The target is a GIY-YIG domain-containing protein from Pseudomonadota, possibly a single domain of the full protein. Its site spans a stretch of strand, neighbouring helices and loops, and the C-terminal tail. The binder is an antibody Fv, and numbering is sequential along each chain.

Target sequence: MQKQPCVYFLSSVNKNALYIGVTSNLKKRVWLHKSNAVNGFSKRYQTHELIYFELYSTMDLAIAREKQVKKWRRQWKNELVDTHNPEWLDLYLSL

Starting heavy and light chains: VH: QVHLQQSGAELMKPGASVKISCKATGYTFTGYAMEWVKQRPGHGLEWLGEILPGIGIAHYNEKFKGKATFTTDTSSNTAYMQLSSLTSEDSAVYYCSRGRRLVPMDYWGQGTSVTVSS VL: DIVMTQATPSIPVTPGESVSISCRSNKSLTFGTGLTFLYWFLQRPGQSPRLLIFRASNRASGVPDRFSGSGSGTAFTLRISRVEAADVGIYFCLQSLERPPTFGAGTKLELK

Backbone model:
């Protein structure tokens, strides 16, 4: 049972909505988003495409990063994805 | 052809600051992160951090936070790293390298030697 | 930080031989079923590092097919068949699974 503290970005298919989350189990958490089992923003805006993620050694580090990134303007979040995954490819099946 | 051209070697005194440039050609500058790497004998290669060139957002290795500062100039396709408050521990070869999440550091500059004298 | 270990600091070779270079991590670099965040670089004498292998087993552009990478989890191997003089240098492994990315100490390949 290996926990993997992770900050992740989900996108809607049309790229209009972004969701930023933190989890210790990325594959399970993204599956829950894709199956609409997570209430709120992700279900409302259908943010199901895993387009970016960062792993850390501890949940404290991942949470600190997630809080930092959540404060970013949308343009800054877009730049991170455009830089690292310019085709906005869904990475979920690669997990 | 992707090319990263770094500025020349620097001989510096302790306490000073130095700024290293990395000029990118042959690709879309804002389409890759610019990463910085330090190489010293006995310490191997160490990642200093990255900068997203379009808007200039940097993420630093905590070990080097406060020591290194990254900037970019998109009009000249040039990334910069400034090292502050130099000590002998900062004597090293510094590389710029471009990368993405799934394929980091795919092209490297030639390196810039920084020597901090006593 | 993830510790990357290259236990063999130097390997002497004769041109035409095949050689394997090992790298281990203290944490699994295989994320899910398909992503292994392990990379190999060659630094020839007097040069900057060059990416050889990305994600454990994929050759970078322009890298000859005599270079191959394998492994998963915590143990990885770079294999070089028919070693040439141009293959002399230091081989580094890198993990980019967790921040900060970290390198192994390197394995020097040198001619006998």

All structures and binding effects described here are computed, and none is measured. Each candidate is built on and compared with the reference, the best design up to that point.

Against the target, the light T33S variant is predicted to perform on par with the reference, here the starting design. In CDR-L1, threonine makes two hydrogen bonds to the backbone of target L95. Serine keeps only the one between main chains, suggesting that the other contributes little. Threonine stays.

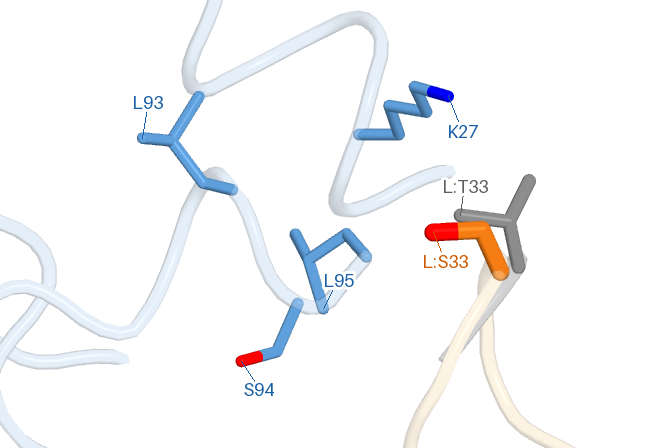
Light T33S near target S94 and L95, with the old side chain gray, the new one orange and target residues blue. These views use one predicted model apiece and draw its polar contacts as dashes; the description keeps to bonds found in a majority of the models.

The binder bearing heavy R100Y underperforms the reference by a wide margin in the prediction. This CDR-H3 arginine hydrogen-bonds to the backbone of target T83 and rests against H84 and P86. Tyrosine keeps only the H84 contact, and heavy R101 loses target Y52. A rigid ring probably cannot reproduce the reach and bonding of arginine, which is retained.

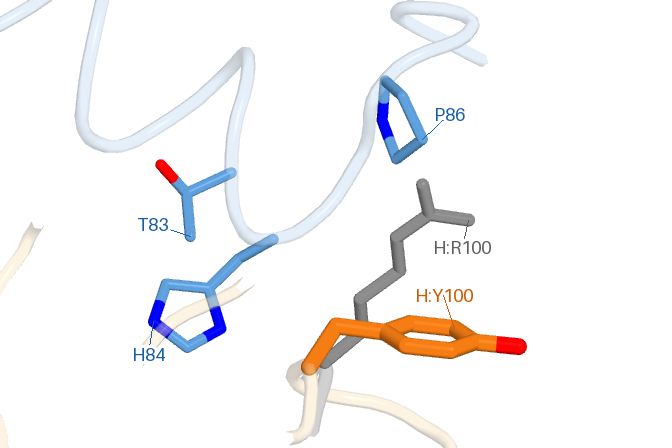
Heavy R100Y beside target T83, H84 and P86.

Relative to the reference, heavy E50Y greatly weakens the predicted association. The CDR-H2 glutamate hydrogen-bonds to target H84, a natural pairing of carboxylate and imidazole. With tyrosine, no reliable bound arrangement emerges, so lost bonding and added bulk cannot be told apart as causes. The replacement is dropped.

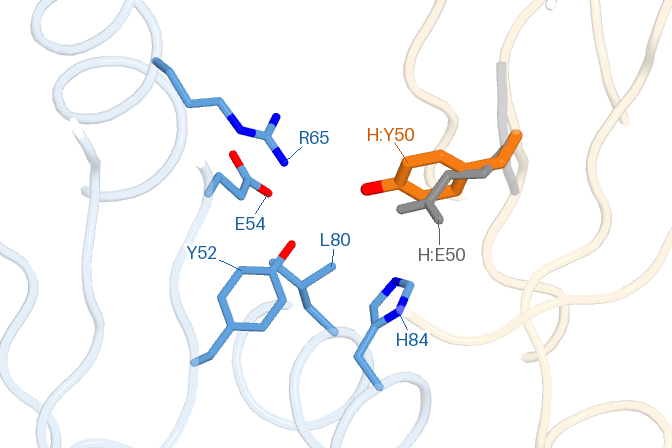
Heavy E50Y with target Y52, L80 and H84.

The next candidate is light E98Q, which is expected to help binding. Both residues lie against target L55, Y56 and S57 from CDR-L3, so local contacts do not explain the gain, although a neutral amide may be easier to bury than a carboxylate. Elsewhere, heavy R101 adds packing with target F53 and a main-chain bond with H84, light T33 bonds to the backbone of target S94, and heavy L52 loses target E79. This candidate becomes the reference.

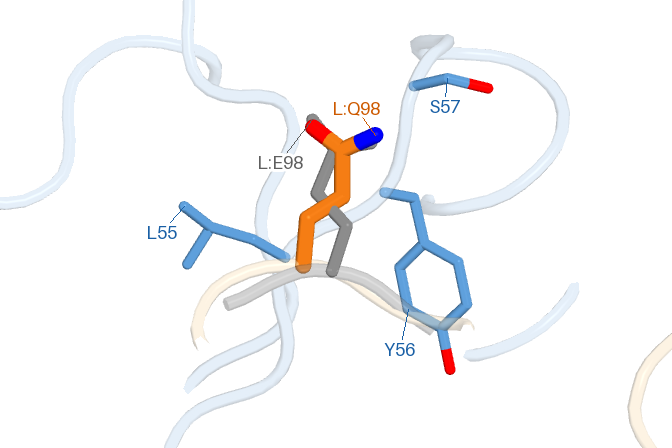
Light E98Q alongside target L55, Y56 and S57.

Heavy A33T yields a binder modelled to grip the target far less firmly than the reference. The CDR-H1 alanine only grazes target T83 and H84, whereas threonine presses against both. Heavy R101, however, loses its newly acquired contacts with target F53 and H84. The branched side chain may crowd this region, and alanine is kept.

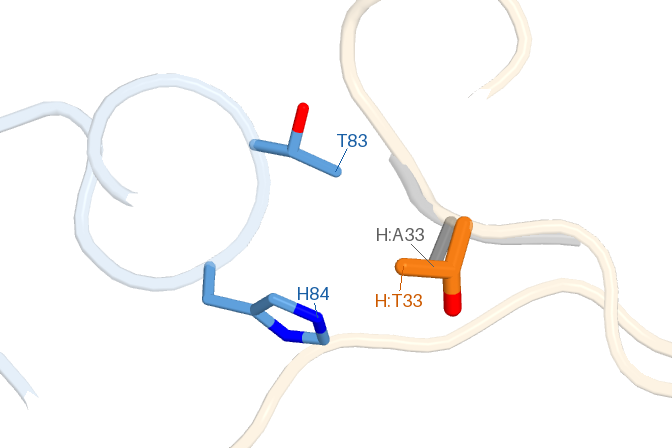
Heavy A33T facing target T83 and H84.

With heavy R100Y, now on the reference containing light Q98, predicted binding gets much worse. Tyrosine again keeps target H84 but gives up T83 and P86. Heavy R101 loses target Y52 and F53, and light T33 loses its bond to target S94. Arginine stays, apparently supporting its neighbour as well as making its own contacts.

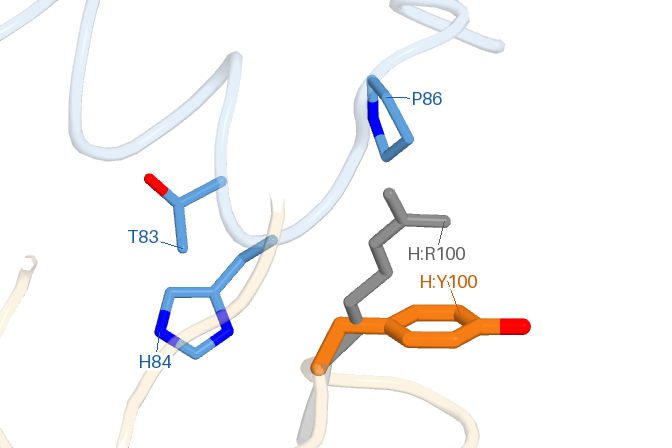
Heavy R100Y with target T83, H84 and P86.

The heavy E50S variant performs far worse than the reference in the computation. Serine makes no lasting target contact, and heavy R101 loses packing with target Y52 and F53 and its main-chain bond with H84. New hydrogen bonds from light K27 and Q98 to target Q4 do not compensate. Since both a small and a large substitute fare poorly, the glutamate's bond to target H84 is probably what matters, and it is preserved.

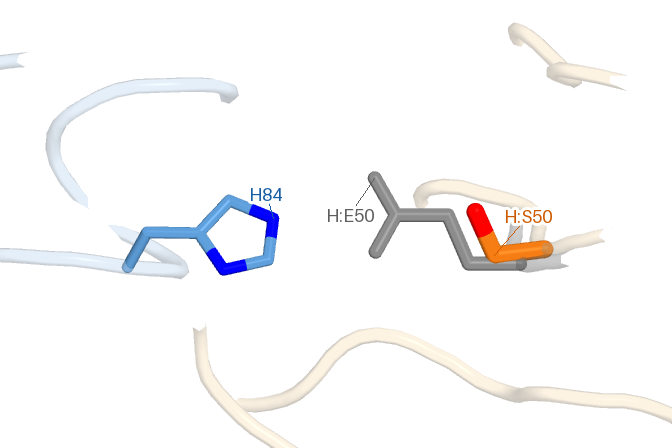
Heavy E50S next to target H84.

The binder bearing light G32F is predicted to outperform the reference. The CDR-L1 glycine merely brushes target S94 and L95, while phenylalanine settles against L26, K27 and Y92. Leucine, the aliphatic stem of lysine and a tyrosine ring offer a nonpolar surface that plausibly suits it. The loop's other contacts shift: light T33 gains target Y92, light L35 takes over target L95 from light F31, and two main-chain bonds to target S94 disappear. The replacement is carried forward.

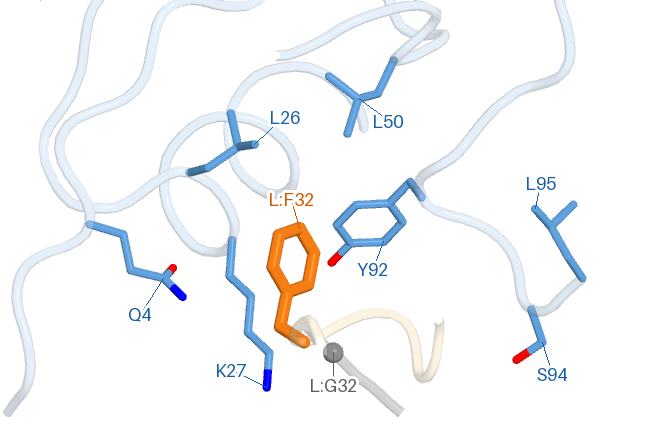
Light G32F among target L26, K27 and Y92.

Relative to the reference, heavy A33F sharply weakens the computed association. No dependable complex is obtained, so new contacts cannot be assigned. Given the threonine result, the space beside target T83 and H84 is probably too tight for a ring. Alanine remains.

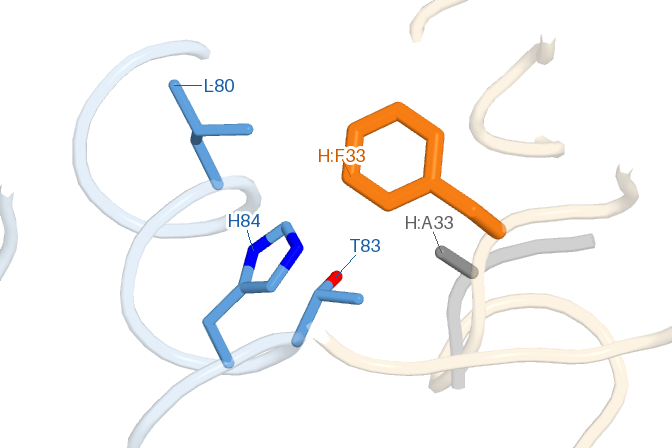
Heavy A33F near target L80, T83 and H84.

The next candidate combines heavy V103I, light T33N and light R99M, which together are expected to help binding. Heavy position 103, in CDR-H3, has no persistent target contact with either residue. Light N33 exchanges threonine's packing on target Y92 for a hydrogen bond to the backbone of L91. In CDR-L3, light M99 gives up arginine's salt bridge with target E54 but also removes a positive charge near target R65, while keeping the main-chain bond to L55 and packing with Y56. Heavy H59 switches from packing on target Y56 to hydrogen bonding with it. Relief of repulsion may contribute, but no single replacement can be credited. All three enter the reference.

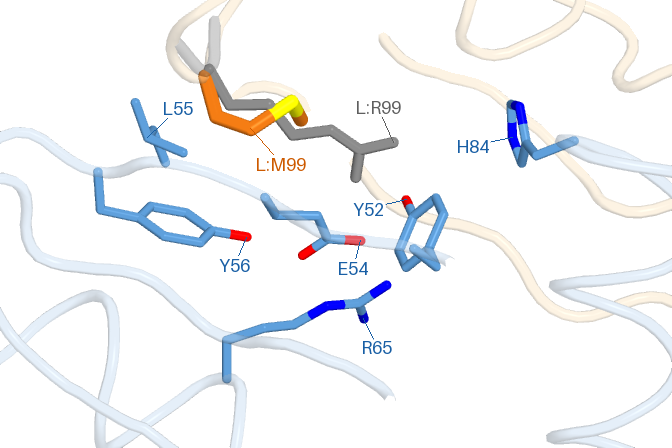
Light R99M with target E54, L55, Y56 and R65.

Light F32G yields a binder predicted to hold the target much less firmly than the reference. The reversion removes packing with target L26, K27 and Y92, leaving a glancing contact with L95, and light N33 loses its bond to target L91. Light F31 regains target L95, and light G34 and L35 return to target S94, but this does not suffice. The ring appears valuable in both backgrounds and is kept.

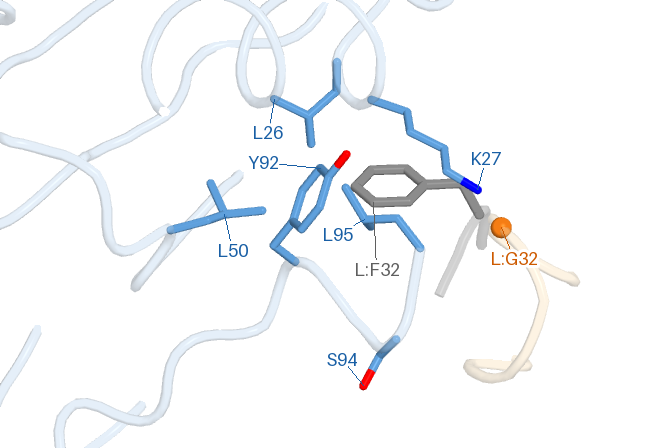
Light F32G near target L26, K27, Y92 and L95.

With light M99Q, predicted binding stays about where it was. Glutamine, like methionine, bonds through its main chain to target L55 and lies against Y56. The position seems to accept a flexible, uncharged side chain, whether polar or not. Methionine stays.

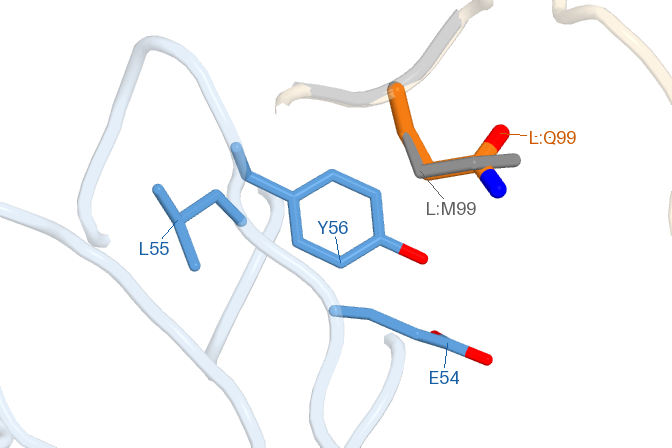
Light M99Q beside target E54, L55 and Y56.

The variant combining heavy L102H, light F32G and light M99R is computed to perform far worse than the reference. It has no credible docked structure. In the reference, heavy L102 of CDR-H3 only skims target H84, L91 and L95, light F32 covers target L26, K27 and Y92, and light M99 meets target L55 and Y56. Removing the phenylalanine is costly even alone, so the effects of the histidine and the restored arginine remain unresolved. None is adopted.

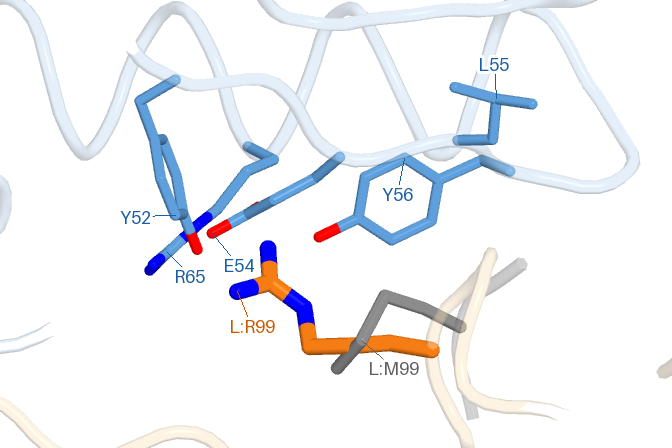
Light M99R, overlaid on the earlier design's pose, with target E54, L55, Y56 and R65.

The binder bearing heavy A33Y falls well short of the reference in the prediction. As with phenylalanine, no trustworthy complex results. Threonine and both aromatic residues fare poorly here, which suggests that alanine's light contact with target T83 and H84 reflects limited room. Alanine is retained.

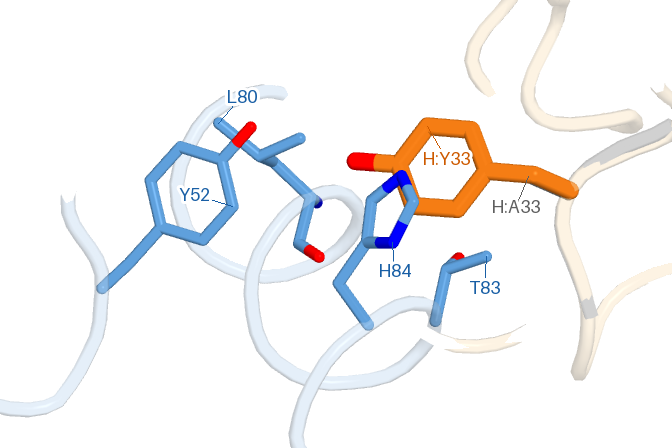
Heavy A33Y, overlaid on the earlier design's pose, with target L80, T83 and H84.

Relative to the reference, heavy L52I leaves the modelled association essentially unaltered. The CDR-H2 leucine lies against target L80 and T83, and isoleucine keeps both while adding E79. This helical surface apparently accommodates either aliphatic shape, with no evident benefit from the extra contact. Leucine stays.

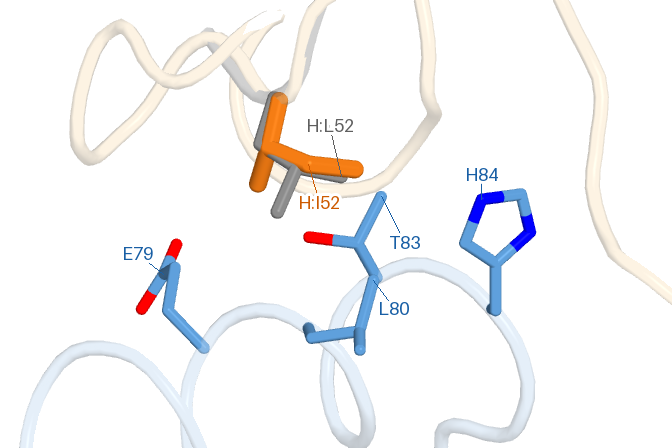
Heavy L52I against target E79, L80 and T83.

The next candidate is heavy H59D, which is expected to hurt binding severely. The CDR-H2 histidine hydrogen-bonds to target Y56 and rests against R65. Aspartate could in principle pair with that arginine, yet no convincing bound structure emerges. Loss of the ring's contacts or repulsion from target E54 may be responsible. Histidine is kept.

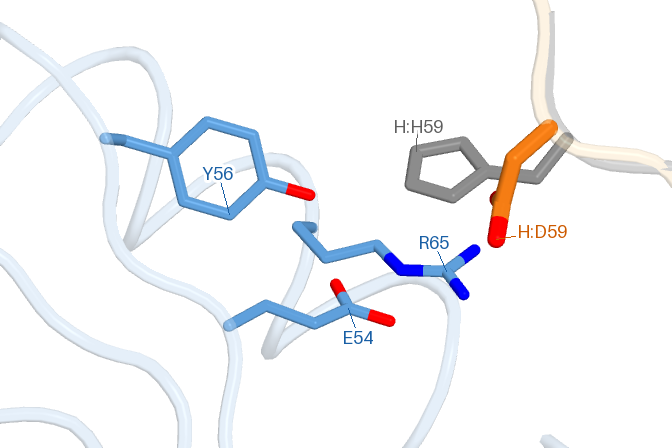
Heavy H59D, overlaid on the earlier design's pose, with target E54, Y56 and R65.

The best design overall carries heavy V103I and light G32F, T33N, E98Q and R99M. It is predicted to bind far better than the starting design, with a confidently modelled interface.

Final heavy and light chains: VH: QVHLQQSGAELMKPGASVKISCKATGYTFTGYAMEWVKQRPGHGLEWLGEILPGIGIAHYNEKFKGKATFTTDTSSNTAYMQLSSLTSEDSAVYYCSRGRRLIPMDYWGQGTSVTVSS VL: DIVMTQATPSIPVTPGESVSISCRSNKSLTFFNGLTFLYWFLQRPGQSPRLLIFRASNRASGVPDRFSGSGSGTAFTLRISRVEAADVGIYFCLQSLQMPPTFGAGTKLELK

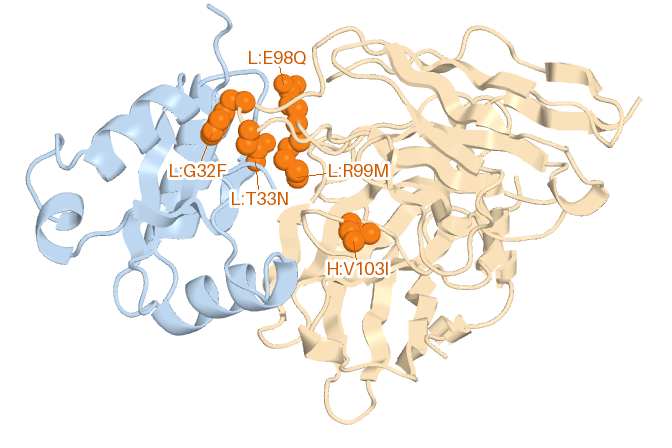
The final complex, with the target pale blue, the binder pale orange and side chains that differ from the start as orange spheres.

Around target T83 and H84, the predictions favor glutamate at heavy 50, arginine at heavy 100 and a small alanine at heavy 33. Heavy R101, never itself replaced, links target H84 to Y52 and F53. The patch formed by target L26, K27 and Y92 favors phenylalanine at light 32. Along target L55 to S57, glutamine is preferred to glutamate at light 98, and methionine or glutamine serves at light 99. Histidine at heavy 59 suits target Y56 and R65, and either leucine or isoleucine at heavy 52 suits target L80 and T83. The predictions argue against added bulk at heavy 33, serine or tyrosine at heavy 50, aspartate at heavy 59, tyrosine at heavy 100 and glycine at light 32.